The target was a transcriptional repressor from Bacteroidales, possibly a single domain of it.

Target sequence: MQTYSFTTQEILDTLSEGGVKPSAQRIAILRYLMENRIHPTVDEIFKSLQPTNPTLSRTTVYNTLRLLAAACIIRCIETGGGDGVRWDYSQHDHAHFLCASCGKVTDIDYNDASPSFVIPPKGYIVHSTDVIFKGLCPLCSEAV

Starting minibinder sequence: GPPPPERFEFALDMTEPDGLEISVHIDVDLKTPEQKREFEAFMRREAASRRAEGVLASVRPTLFEDDLAQ

Here is the predicted structure of the unmutated complex.
């Protein structure tokens, strides 16, 4: 279980580095992602923040996430499932593992990884390459 | 209509013969129809190479599209 804690100034610095003007809602959303590395969906972020941000809308969360992703502060993890995309605050490429049973996404270390399975052609601006393994997590595998 | 998005995500979905499922997602800037065609052709070639090795492989273009439904 990883836990993170960030000061408000650290959140503000991160927004400033991406050229994003701060707001209370932008700070709250970014802090949530930086402190909770659980690869949440929009709905999970919204439900977690709404109690302490009662004017927050799901639309504002989604639009803020898109703004932060466009600024390269966070990135979108497309899983191909019906629950929508997940969002990740990470400065480094990682592989991901998607549990087919519970839907959780976890980071997998590249320590012994071969190069990316796909090497893009020269001349393109590639923002990221993400490798997702799909299977059963340890908890779901044991329940079988 | 609106200008096309500059940023695209492609996915190469694979199922190896032993059943292992792997997806490779590439997030890339594609500003012209020619760049789109070239990158799509590259992704299709990657899928065809894997299929020649016995891997079930397909390519999906994806976008950052959902406003509320996700």
């Amino acid at each position: 279980m990883q836990t993170y804690s960030f000061t408000t100034q650290e959140i503000l610095d991160t927004l400033s580095e991406g050229g994003v003007k701060p707001s209370a809602q932008r700070i709250a959303i970014l802090r949530y992602l930086m402190e909770n590395r659980i690869h949440p969906t929009v709905d999970e972020i919204f439900k977690s923040l709404q109690p302490t941000n009662p004017t927050l809308s799901r639309t504002t969360v989604y639009n803020t996430l898109r703004l932060l992703a466009a600024a390269c502060i966070i990135r979108c993890i497309e899983t191909g499932g019906g629950d929508g995309v997940r969002w990740d605050y990470s400065q480094h490429d990682h592989a991901h593992f998607l549990c087919a049973s519970c839907g959780k996404v976890t980071d997998i270390d590249y320590n012994d990884a071969s190069p990316s399975f796909v090497i893009p052609p020269k001349g393109y601006i590639v923002h990221s390459t993400d490798v997702i393994f799909k299977g059963l997590c340890p908890l779901c595998s044991e329940a079988v | 209509g609106p200008p096309p998005p500059e940023r695209f995500e492609f996915a190469l979905d694979m199922t190896e013969p032993d059943g292992l499922e792997i997806s490779v997602h590439i997030d890339v800037d594609l500003k012209t129809p020619e760049q789109k065609r070239e990158f799509e052709a590259f992704m299709r070639r990657e899928a065809a190479s894997r299929r020649a090795e016995g891997v079930l492989a397909s390519v999906r273009p994806t976008l950052f599209e959902d406003d509320l439904a996700q």

All structures were predicted, and every binding outcome was computed from them rather than measured.

The L68Y swap was predicted to leave binding essentially unchanged. Neither leucine nor tyrosine at this position in the binder's second helix made a steady contact with the target. The starting sequence remained the working design.

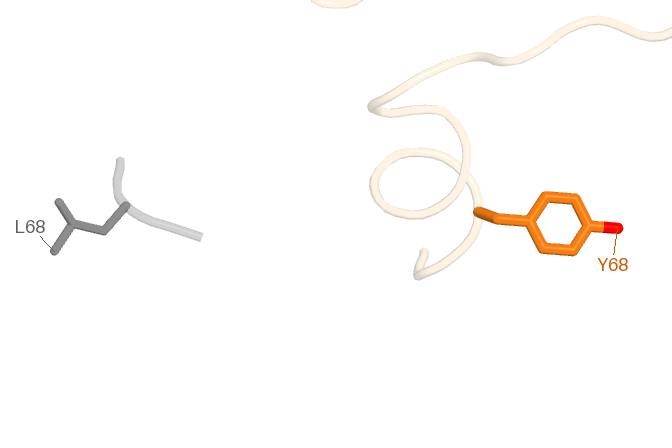
L68Y, with the old binder overlaid on the new pose, the old side chain gray and the new one orange; target residues, blue where shown, are too distant to appear. Here and below, any dashes link polar atoms that lie close in one sampled model; the description keeps to bonds found in a majority of the models.

E46Q, in the binder's first helix, had little effect on predicted binding and was not kept. Glu46 had only grazed target Phe117 and Val118, whereas glutamine settled against Val118. That gain may have been offset as binder Phe39 lost contact with target Pro120, and binder Phe42 with target Ile119.

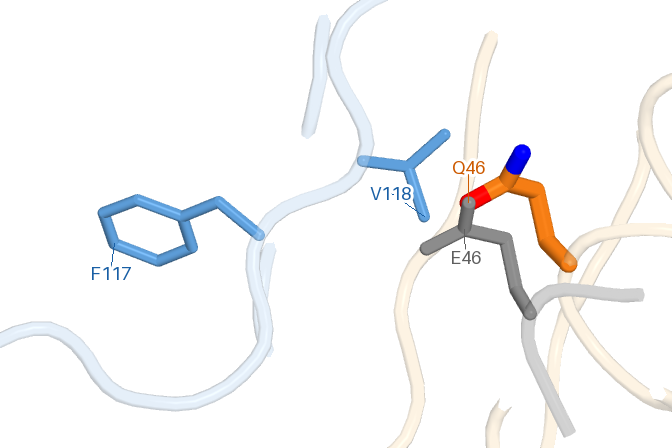
E46Q beside target Phe117 and Val118.

With L68E, predicted binding stayed about level, and leucine was retained. Glutamate likewise found no steady partner, and the loss of contact between binder Phe42 and target Ile119 carried no evident cost.

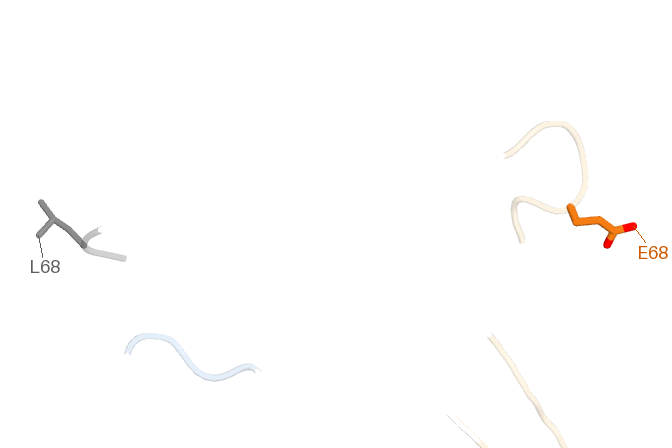
L68E, with the old binder overlaid on the new pose and no target residue within range.

Q35V, in the first helix, was predicted to be neutral and was set aside. Valine lay against target Tyr124 as glutamine had. The design tolerated losing binder Leu30's contact and binder Glu38's hydrogen bond with that tyrosine, along with binder Phe39's contact with target Pro121.

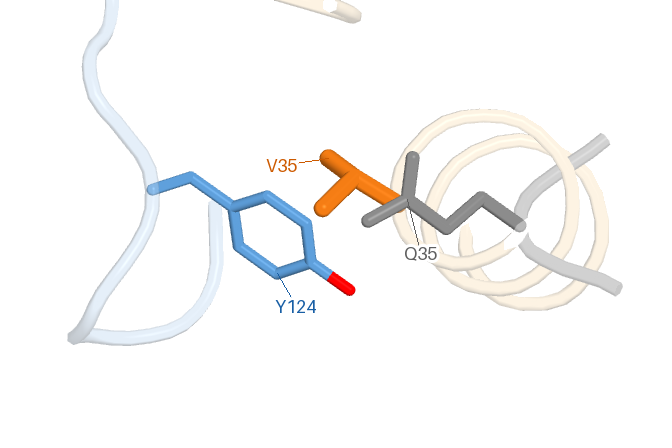
Q35V next to target Tyr124.

E21D made no appreciable difference to predicted binding, so Glu21 stayed. This second-strand residue kept its backbone hydrogen bond with target Lys134, although the shorter aspartate no longer rested against the lysine. The side-chain contact appeared dispensable.

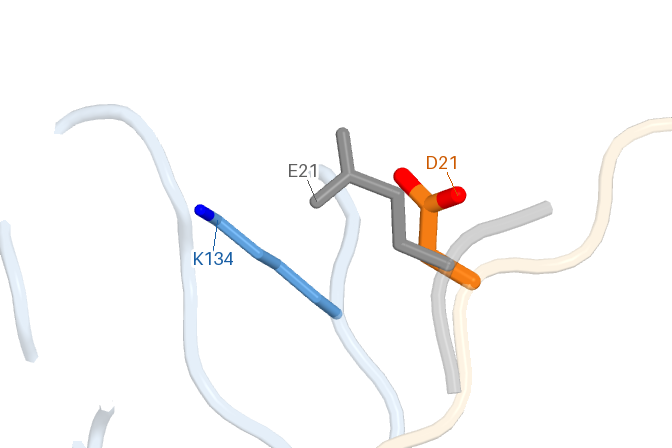
E21D with target Lys134.

Together, D27H and F42V left predicted binding much as it was, and neither was adopted. In the second strand, His27 preserved the backbone pairing with target His127 and Ser128. In the first helix, Phe42 had covered target Val118 through Pro121, while the smaller valine reached only Pro121. New contacts elsewhere, including binder Met14 with target Phe117, may have compensated.

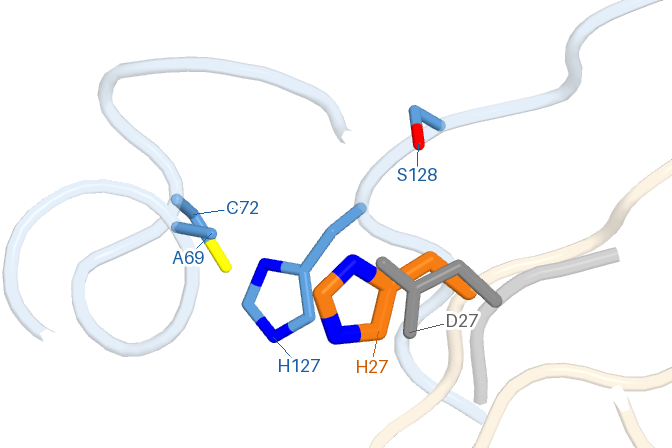
D27H among target Ala69, Cys72, His127 and Ser128.

E9R, in the first strand, was predicted to boost binding and entered the working design. Glu9 had barely reached target Glu78, whereas arginine formed a hydrogen bond to the backbone of target Cys76. A long hydrogen-bond donor plausibly suited this site, as did replacing a negative charge near Glu78 with a positive one. Binder Leu68 also came into contact with target Tyr62.

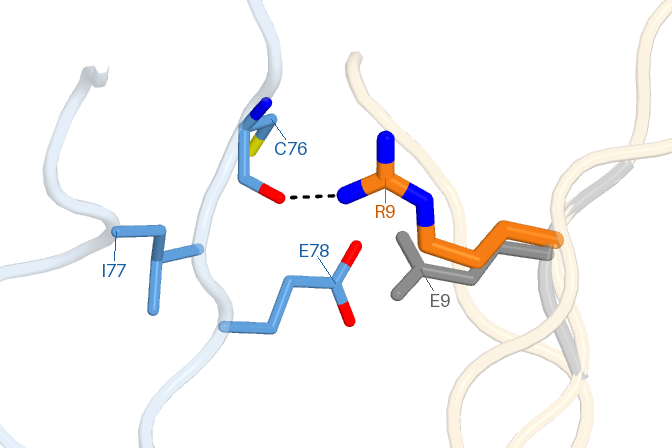
E9R near target Cys76, Ile77 and Glu78.

V24K with D67L was predicted to boost binding greatly, and both swaps were carried forward. In the second strand, Val24 had touched target Phe117 and Val118. Lysine lay along target Val118 and Val131 and hydrogen-bonded to the backbone of Ser116, an arrangement suited to its nonpolar stem and polar tip. In the second helix, Asp67 had skimmed target Cys76 and Val85, while leucine nestled against Cys76 and Glu78, perhaps also relieving charge repulsion. Neither swap was made alone, so the credit could not be divided.

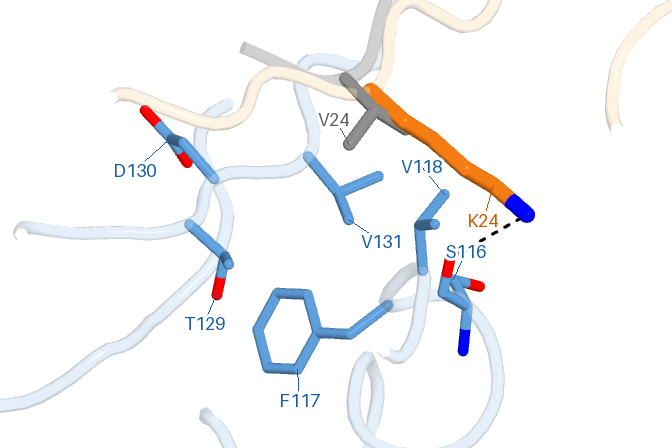
V24K amid target Ser116, Phe117, Val118 and Val131.

S23N, in the second strand, was predicted to diminish binding and was dropped. Asparagine kept the backbone pairing with target Ile132 and added a hydrogen bond to target Lys134. Meanwhile, binder His25 exchanged its contact with target Ile132 for one with Glu78. That exchange may have cost more than the new bond returned, though the contacts gave no clear explanation.

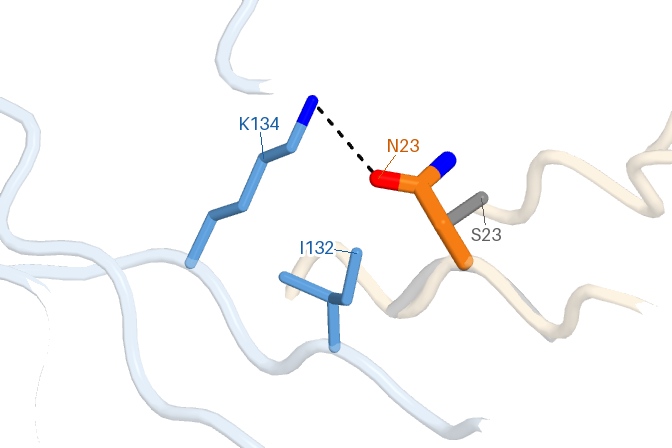
S23N alongside target Ile132 and Lys134.

Predicted binding held steady with E21Q, and the working design was unchanged. Like aspartate earlier, glutamine preserved the backbone bond to target Lys134 without packing against it, suggesting that a negative charge was unnecessary here.

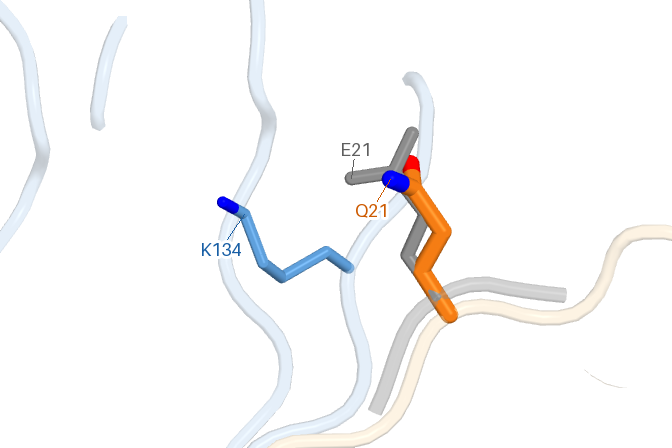
E21Q with target Lys134.

L68E, applied to the updated working design, was predicted to diminish binding and was rejected. Binder Leu68 now lay against target Arg66 and Trp87 and made a backbone hydrogen bond to Tyr62. Glutamate kept that bond and formed a salt bridge with Arg66, but lost Trp87; binder Phe64 also parted from target Ala69. Nonpolar packing apparently outweighed the charge pair, which would explain why the same swap had been harmless when this position had no steady contacts.

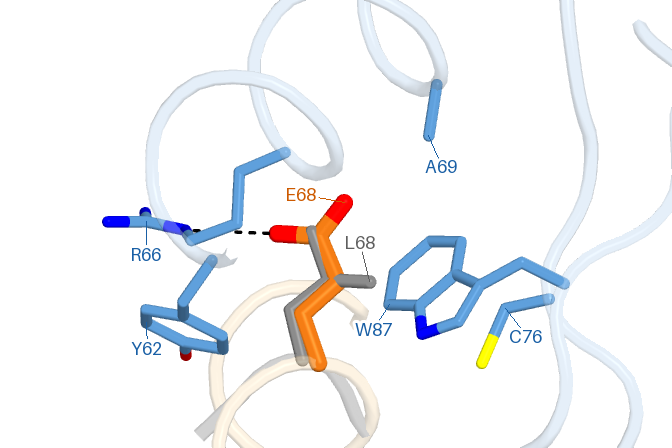
L68E among target Tyr62, Arg66, Ala69, Cys76 and Trp87.

The first-strand pair R7L and R9G was predicted to diminish binding sharply, so both arginines stayed. Binder Arg7 had hydrogen-bonded to target His127 and the backbone of Ala70, while binder Arg9 had bonded to the target's Cys76 backbone and formed a salt bridge with Glu78. Neither replacement held a steady contact, and the pose shifted. The arginines probably helped orient the binder, although their separate contributions were unresolved.

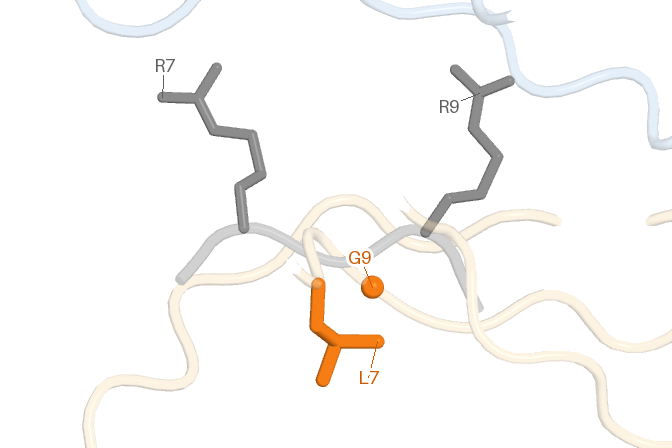
R7L and R9G, with the old binder overlaid on the new pose and no target residue near enough to draw.

Combining D27E and L68G greatly diminished predicted binding, and the design was discarded. Binder Glu27 retained aspartate's hydrogen bonds with target His127 and Ser128. Gly68, lacking a side chain, gave up target Arg66 and Trp87 and only brushed Tyr62. The salt bridge from binder Arg9 to target Glu78 also disappeared. The glycine seemed the likelier cause, but no variant isolated it.

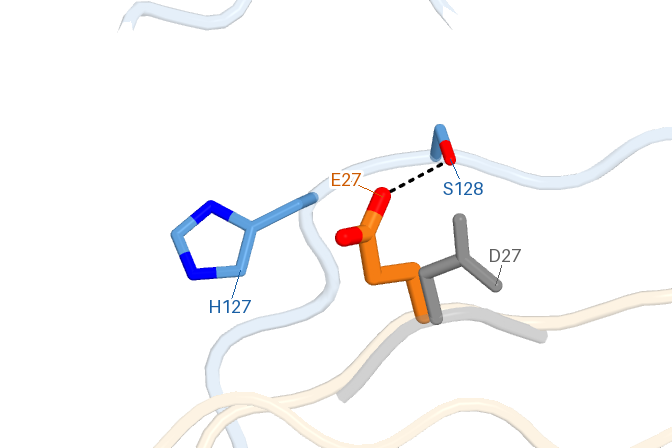
D27E beside target His127 and Ser128.

E21P together with F39E was predicted to diminish binding severely and was not retained. The complex could not be modelled with confidence, leaving the new contacts unknown. Proline lacks an amide hydrogen and might have disrupted the backbone pairing of binder Glu21 with target Lys134. Glutamate would have put a charge where binder Phe39 had met target Pro121 and Tyr124. Either or both could have been responsible.

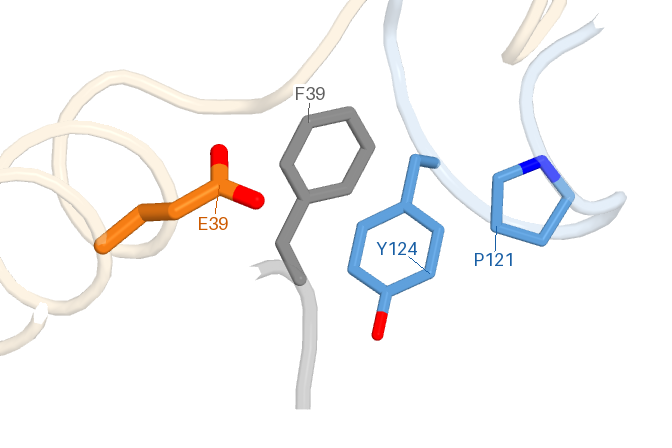
F39E, with the variant overlaid on the earlier design's pose, near target Pro121 and Tyr124.

The second-strand swap D29T boosted predicted binding and joined the working design. Threonine preserved the backbone pairing and packing with target Ile125, as well as a hydrogen bond to His127. Binder Lys31 gained contact with target Ile125, and binder Phe64 with target Ala70. Since position 29 gained no partner itself, threonine's preference for strand conformations was one possible explanation.

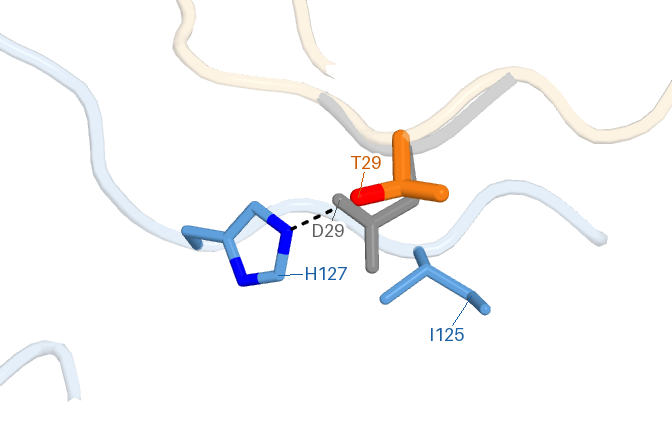
D29T next to target Ile125 and His127.

F42Y was predicted neither to boost nor to diminish binding, and phenylalanine stayed. Tyrosine remained against target Val118 and Pro121 but exchanged contact with Pro120 for a hydrogen bond to the backbone of Ile119, apparently an even trade.

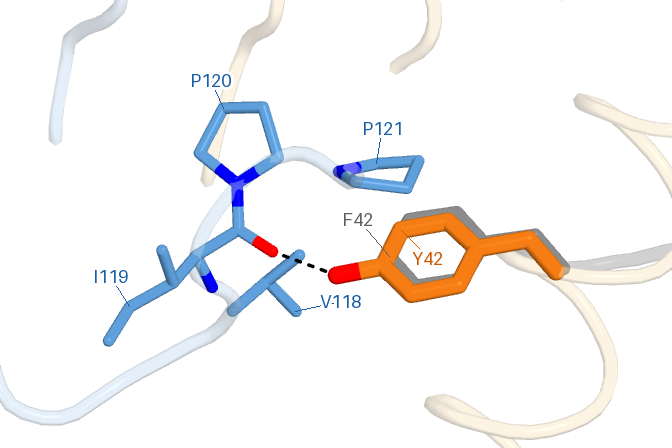
F42Y alongside target Val118, Ile119, Pro120 and Pro121.

For V28Y, the prediction was strongly diminished binding, so valine was kept. This second-strand residue had only lightly touched target Tyr124 through His127, whereas tyrosine pressed against Tyr124 and Val126. However, binder Lys24 lost target Ser116 and Val118, and binder Thr29 lost its packing with target Ile125. The bulky ring may have disturbed the fit along the strand.

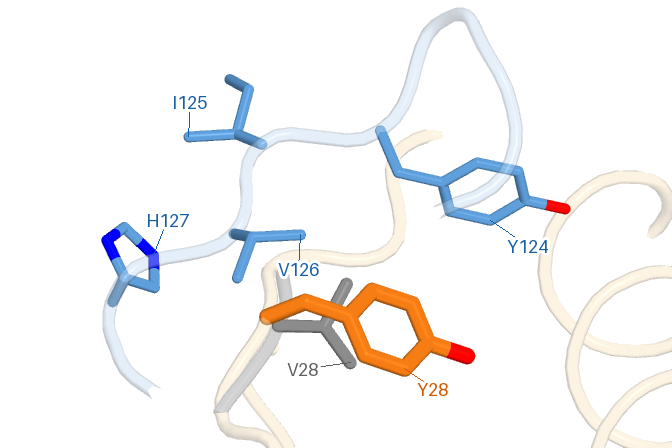
V28Y beside target Tyr124, Ile125, Val126 and His127.

R60E, in the third strand, was predicted to diminish binding and was not adopted. Binder Arg60 had formed a salt bridge with target Glu78, while glutamate made no steady contact, consistent with repulsion between like charges. Hydrogen bonds from binder Arg9 and Lys24 to the target backbone were also lost.

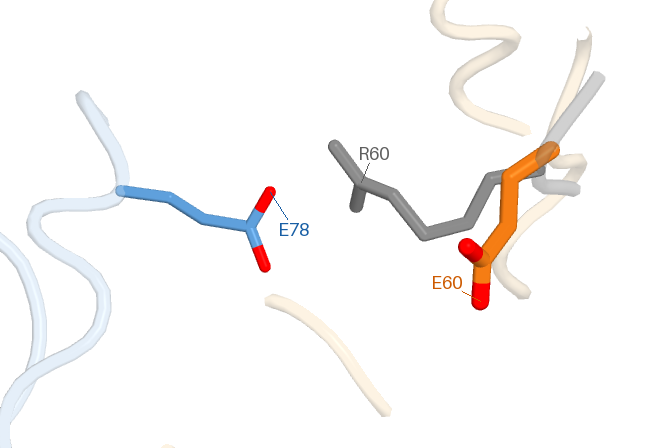
R60E with target Glu78.

The best design overall carried E9R, V24K, D29T and D67L, which together were predicted to boost binding greatly over the start.

Its sequence was: GPPPPERFRFALDMTEPDGLEISKHIDVTLKTPEQKREFEAFMRREAASRRAEGVLASVRPTLFEDLLAQ

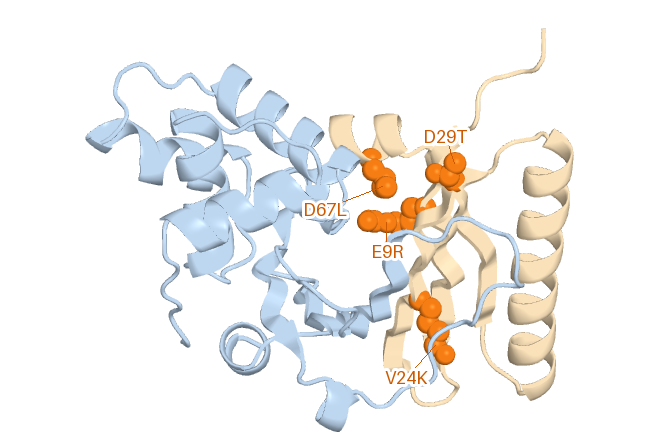
The whole final complex, with the target pale blue, the binder pale orange and side chains differing from the start as orange spheres.

The predictions favored a binder whose second strand paired, through the backbone at positions 21, 23, 25, 27 and 29, with the target's Ile125 to Lys134 stretch. Along that strand, they preferred serine to asparagine at 23, compact valine to tyrosine at 28, and threonine to aspartate at 29, while position 21 accepted glutamate, aspartate or glutamine. Lys24 and Leu67 were favored as a pair. Around target Glu78, arginine was preferred to glutamate at binder positions 9 and 60, and binder Arg7 added hydrogen bonds to the target backbone at Ala69 and Ala70. Nonpolar contacts came from binder Phe39 and Phe42 over the target's Val118 to Tyr124 loop, with some latitude at 42, and from binder Leu68 against target Arg66 and Trp87.

The predictions argued against glutamate at 68 once that position was engaged. They also disfavored the paired swaps that removed both first-strand arginines, combined Glu27 with Gly68, or combined Pro21 with Glu39 in the binder.